Nanobody design against the Endozoicomonas gorgoniicola head-tail joining protein

The target was the head-tail joining protein of Endozoicomonas gorgoniicola: MQDELNDLHQQVLATFGQPVSITQDNYSFETTGIISRELAATGFNDNVLQPVTVISLDRTLSVKRGCLIESGGQRWVIDRPLKDDGHLIVWNLHEDRS

The starting nanobody, numbered sequentially rather than by an antibody scheme, was: EVQLLESGGGLVQPGGSLRLSCAASGRTSIISIMAWFRQAPGKERELVSEIHPFGDTNYADSVKGRFTISRDNSKNTLYLQMNSLKPEDTAVYYCNAITILPFRRSHYWGQGTLVTVSS

Folding the sequences together gives this model.
Amino acid sequence: MQDELNDLHQQVLATFGQPVSITQDNYSFETTGIISRELAATGFNDNVLQPVTVISLDRTLSVKRGCLIESGGQRWVIDRPLKDDGHLIVWNLHEDRS
Amino acid sequence: EVQLLESGGGLVQPGGSLRLSCAASGRTSIISIMAWFRQAPGKERELVSEIHPFGDTNYADSVKGRFTISRDNSKNTLYLQMNSLKPEDTAVYYCNAITILPFRRSHYWGQGTLVTVSS
């Protein structure tokens, strides 16, 4: 059962994912992520949903707030996790300040 | 597409120390998790320690406090510092690298380096 769920999550990444580069502290590596826009509550009012950019990443990567995401010429910074299903973590992204 | 080569194994007395190295070459930009495994004769290969891309580590209970995993990104080299070695640490030690690309996770393995701890 766990192997079947892991296979399904790898198929989702293969189907919907795009190449991304993840960087922290001058170390970069390339992997697959699903970048999308989703509705999420803003910080002070759970009844107000706003579109936010998110990335779904393999949970075992252990990324952290502040990691830089690059893909397709665009840059973002990983913020807080929004969802974790035990295989993929969906992270909120902010546009890079540069 | 990723090649791994271990070194640093040898014969050491109980209580001694060794430092294992694993040089990664080829397409190293796709490596996410690296790990050390070991296999003693007649036993299954077991995880010793792993290091995640941004420095988080895990250790098998049997080696906690004695072994330290680290990675030098400028040299694409994984290390395992082994202190306070015991005879039960005797095994072939294997370097492992994991990639997570669009189609599947892949594991790459080195050839292994033998560590013998005996009085």

All structures and binding effects described here were predicted by computation, and none was measured.

The first mutant combined S29D in the binder's CDR1 with R105K in CDR3, and it ranked about level with the starting design, which remained the parent sequence. The parent had no reliable placement on the target, so there were no earlier contacts to compare. In the mutant, K105 lay against target Q10 and formed a salt bridge with target D58. D29 made a backbone-to-backbone hydrogen bond with target E30 but also brought two negative charges close together, which may have offset any gain.

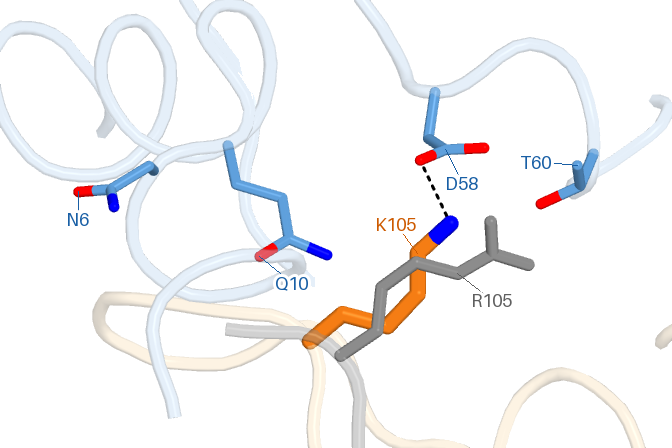
R105K is shown with the old side chain in gray, the new one in orange, and target N6, Q10, D58 and T60 in blue. Throughout, dashed lines are the polar contacts of just the one model drawn; the text follows the consensus of the predictions, so the two can differ.

Pairing I31F in CDR1 with R105L in CDR3 gave a mutant that scored below the parent sequence. The changes enlarged one hydrophobic side chain and replaced a positive charge with another nonpolar group. Neither design had a dependable pose to explain the drop.

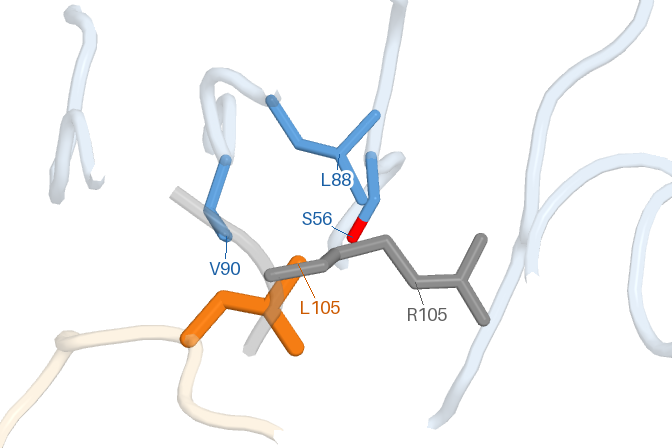
R105L is shown near target S56, L88 and V90, with the old binder laid onto the new pose.

F54E in CDR2 and I100N in CDR3 together came out behind in the prediction. Both made a hydrophobic position polar, possibly removing surface that could be buried against the target, although the binding mode remained uncertain.

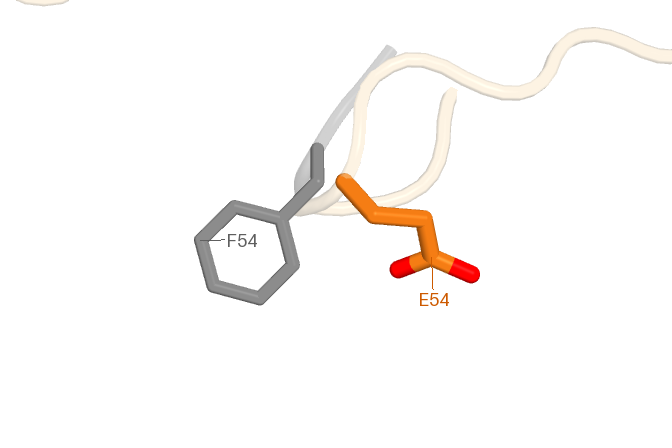
F54E is shown with the old binder laid onto the new pose and no target residue close enough to draw.

With F54L and I100K, the binder ranked worse than the parent sequence. Leucine kept position 54 hydrophobic but gave up the aromatic ring, while lysine put a charge at position 100. No trustworthy contacts emerged to show which mattered.

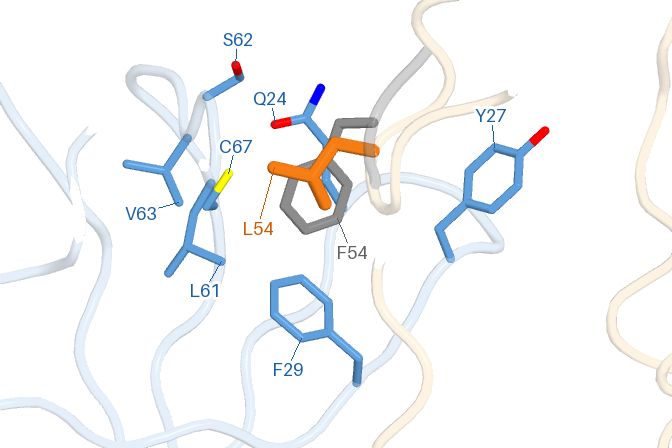
F54L is shown among target Q24, Y27, F29, L61, V63 and C67.

The mutant carrying I31K and I100L scored below the parent sequence. It added a charge to CDR1 and merely shifted the branch point of a side chain in CDR3. Its placement was unresolved, and the loss could not be assigned to either change.

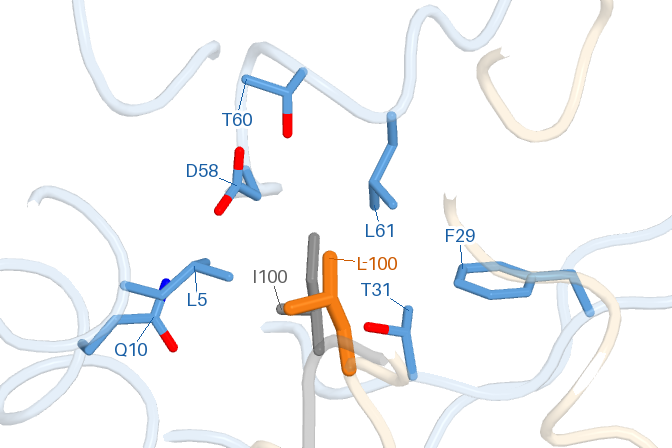
I100L is shown with target residues including F29, T31, D58 and L61.

R105N alone left the ranking about where it was and was not kept. Exchanging the long, charged CDR3 arginine for a short, neutral amide did not settle the pose, and the tie suggested that the charge contributed little in this background.

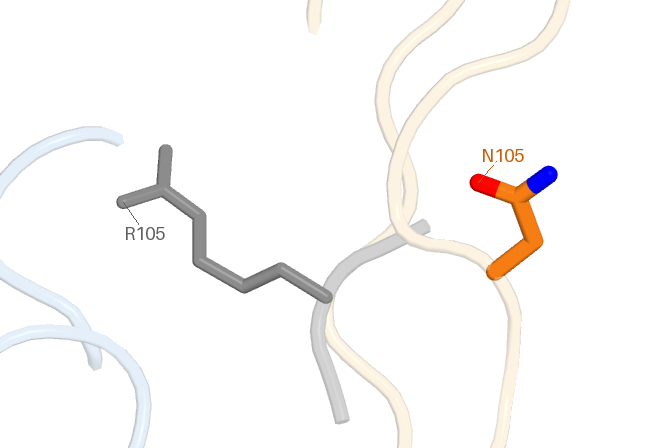
R105N is shown with the old binder overlaid on the new pose and no target residue within drawing distance.

Two CDR2 changes, F54G and D56H, put the mutant behind the parent sequence in the prediction. Glycine removed a large hydrophobic side chain and may have loosened the loop, while histidine replaced a negative charge. The modelled complex was too uncertain to supply a cause.

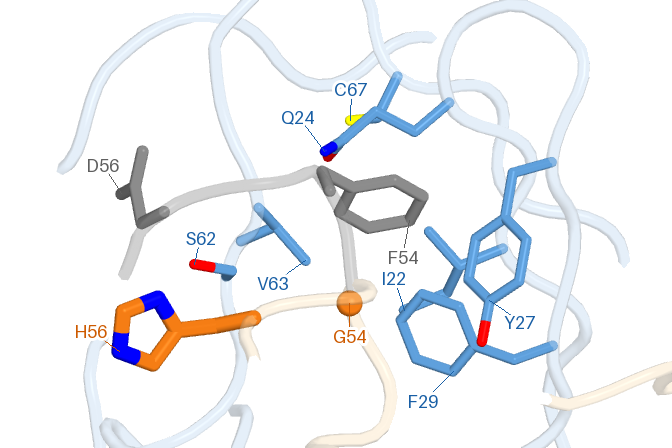
F54G and D56H are shown near target I22, Q24, F29, S62, V63 and C67.

S32F, in CDR1, scored about the same as the parent sequence and was not carried forward. A bulky ring in place of a small hydroxyl-bearing side chain brought neither an evident penalty nor a well-defined binding mode.

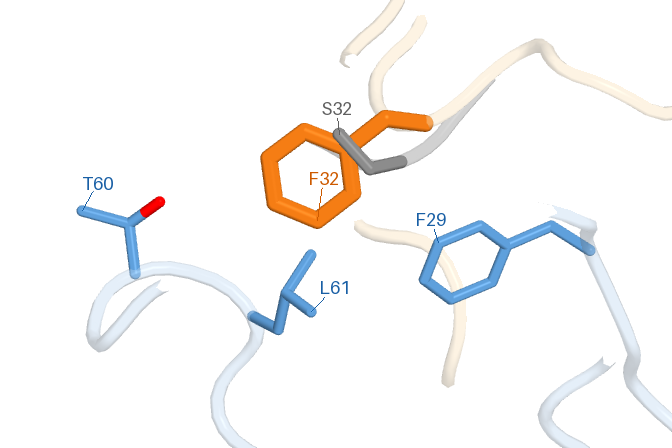
S32F is shown beside target F29, T60 and L61.

I31Y in CDR1 together with H52Y in CDR2 ranked worse, with no reliable contacts to explain it. Every mutant that replaced I31 had fallen behind, but each carried a second change, so a need for isoleucine was not established.

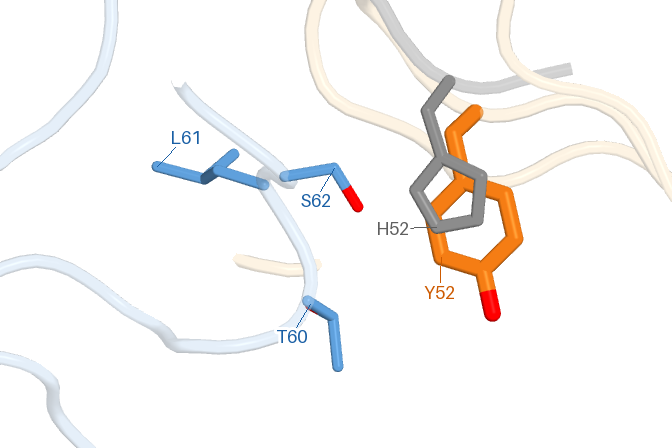
H52Y is shown beside target T60, L61 and S62.

Combining F54L with I100G gave a design that came out behind in the prediction. Both changes trimmed hydrophobic bulk, and the pose stayed undefined. Taken with the earlier mutants, this suggested that F54, I100 or both were useful, though neither was changed alone.

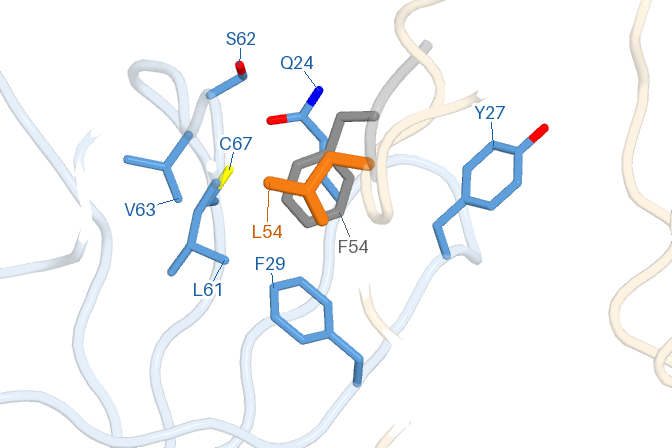
F54L is shown with target Q24, Y27, F29, L61, V63 and C67.

The single CDR1 change S29F scored below the parent sequence. No credible pose accounted for the result. Since aspartate had been tolerated here alongside R105K, the position may have suited a polar side chain better than a purely hydrophobic ring.

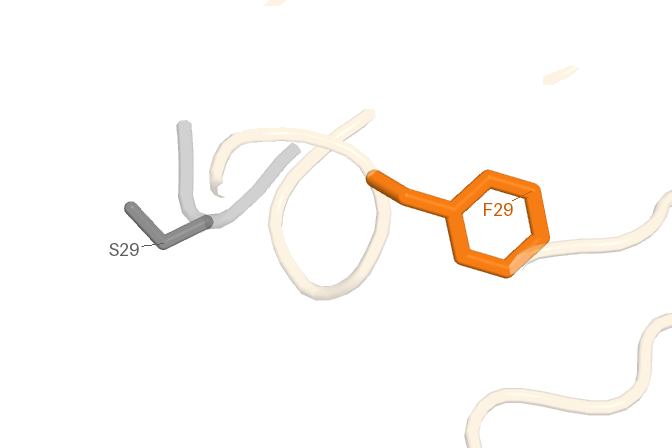
S29F is shown with the old binder superposed on the new pose and no target residue near enough to appear.

I30D in CDR1 plus P53W in CDR2 ranked worse than the parent sequence. One put a charge at a hydrophobic position, and the other replaced a loop-stiffening proline with the largest side chain. Either could have disturbed its loop, but the placement was too doubtful to tell.

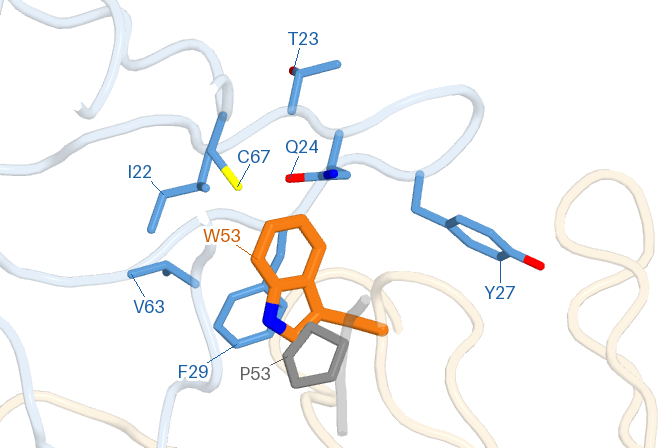
P53W is shown among target I22, T23, Q24, Y27, F29, V63 and C67.

H52K and D56Q, both in CDR2, came out ahead in the prediction, and this mutant became the parent sequence. Where the starting design had lacked a settled pose, the binder now had a defined one. K52 rested against target T60 and S62, hydrogen bonding to the backbone of T60 and to S62. Q56 also formed a hydrogen bond with target S62. Longer side chains tipped with hydrogen bond donors plausibly suited this polar stretch, where a target helix gave way to a loop. The two changes arrived together, so neither could take the credit alone.

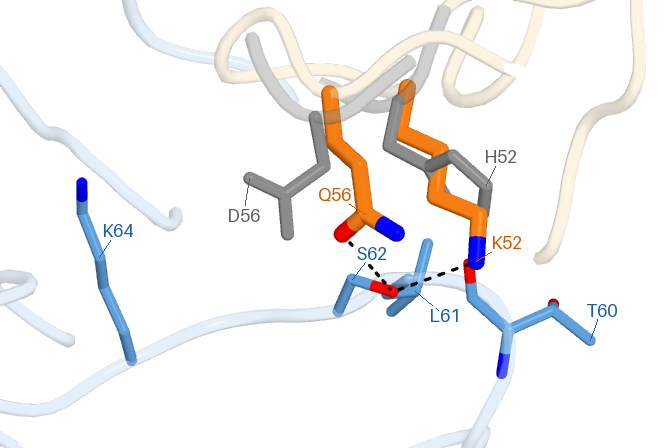
H52K and D56Q are shown with target T60, L61, S62 and K64.

S29H and S32A, both in CDR1, scored above that parent sequence and were carried forward. Binder S29 had made a backbone-to-backbone hydrogen bond with target E30, along with a further hydrogen bond to the same residue. H29 kept the backbone pairing and traded the other bond for packing against E30. A32 lay against target F29 as the serine had, while binder R27 lost its salt bridge to E30. The histidine's broader contact, or the removal of a hydroxyl beside an aromatic ring, may have outweighed the lost polar interactions.

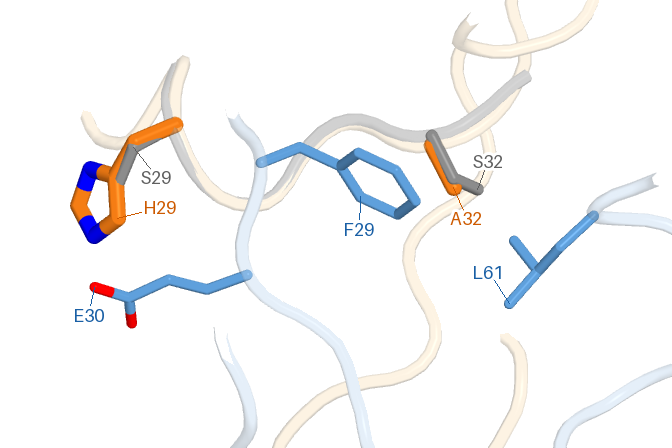
S29H and S32A are shown with target F29, E30 and L61.

With P102K in CDR3, the mutant ranked better and became the parent sequence. The proline had only grazed target T32, whereas K102 hydrogen bonded to it through the binder's backbone. Next door, binder F103 gained packing against target L13, G33 and I34. In exchange, binder I100 lost its backbone hydrogen bonding with T32, and L101 lost contact with target P19. Proline restricts the backbone and lacks an amide hydrogen, so the benefit may have come from letting the loop rearrange and seat F103, more than from lysine's charge.

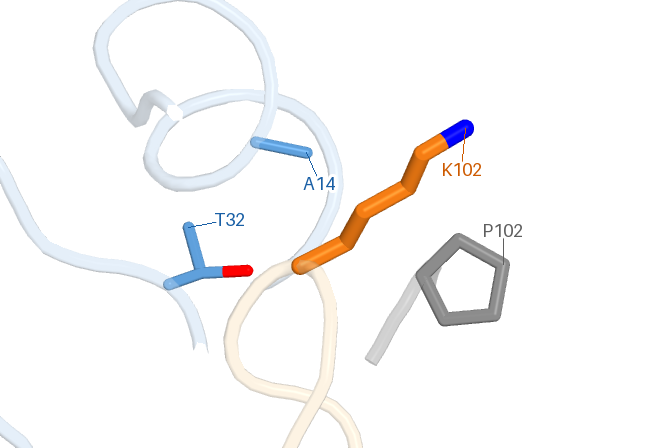
P102K is shown near target A14 and T32, with the old binder laid onto the new pose.

H29F in CDR1 with L101Q in CDR3 came out far behind in the prediction, and neither was kept. In the parent sequence, H29 had paired backbones with target E30 and leaned against it, while L101 had rested on target T31. The mutant could no longer be placed reliably. Phenylalanine at binder position 29 had also done poorly on its own, and a wholly nonpolar ring may have been a poor neighbor for the acidic E30. Making L101 polar could equally have weakened the packing on that target strand.

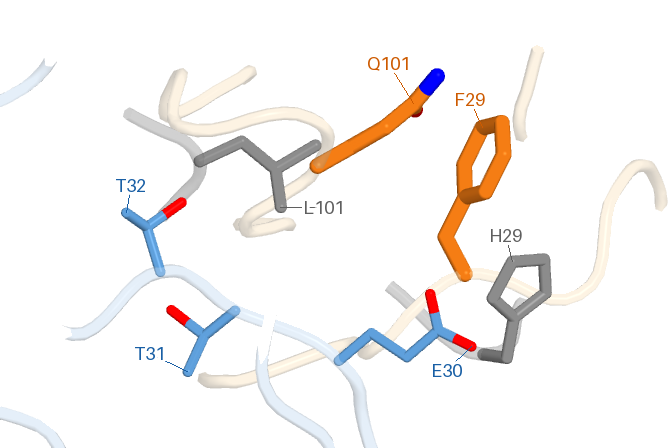
H29F and L101Q are shown near target E30, T31 and T32, with the mutant laid onto the earlier design's pose.

The best design overall carried S29H, S32A, H52K, D56Q and P102K. It ranked far better than the start and had a confidently predicted interface. Its sequence was: EVQLLESGGGLVQPGGSLRLSCAASGRTHIIAIMAWFRQAPGKERELVSEIKPFGQTNYADSVKGRFTISRDNSKNTLYLQMNSLKPEDTAVYYCNAITILKFRRSHYWGQGTLVTVSS

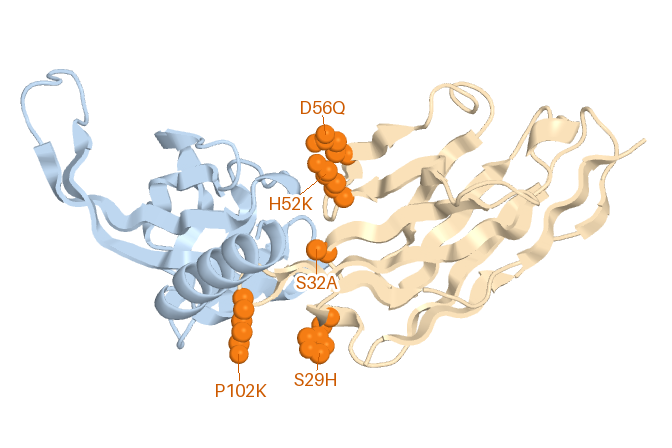
The final complex is shown with the target in pale blue, the binder in pale orange, and the side chains that differ from the start as orange spheres.

Against this target, the predictions favored hydrophobic anchors in both CDR2 and CDR3. Binder F54 nestled among target I22, T23, Q24, F29, V63 and C67, while binder F103 covered target L13, T32, G33, I34 and L88, making both sites good fits for an aromatic ring. Smaller nonpolar side chains filled in around them: A32 and P53 against target F29, I33 against T60, I100 against D58 and L61, and L101 against T31. These preferences rested mainly on the modelled contacts, since most were never tested singly.

The favored polar contacts lay in two areas. Along the target strand from E30 to T32, binder H29, I100 and K102 made hydrogen bonds through their backbones, with lysine preferred to proline at position 102. At target T60 and S62, the predictions favored long donors such as the K52 and Q56 pair. Nearby, binder R105 formed a salt bridge with target D58 and a hydrogen bond to T60, although it had been replaceable in the starting design. The predictions argued against phenylalanine at binder position 29 and, less firmly because the changes came in pairs, against replacing I30, I31, P53, F54, I100 or L101.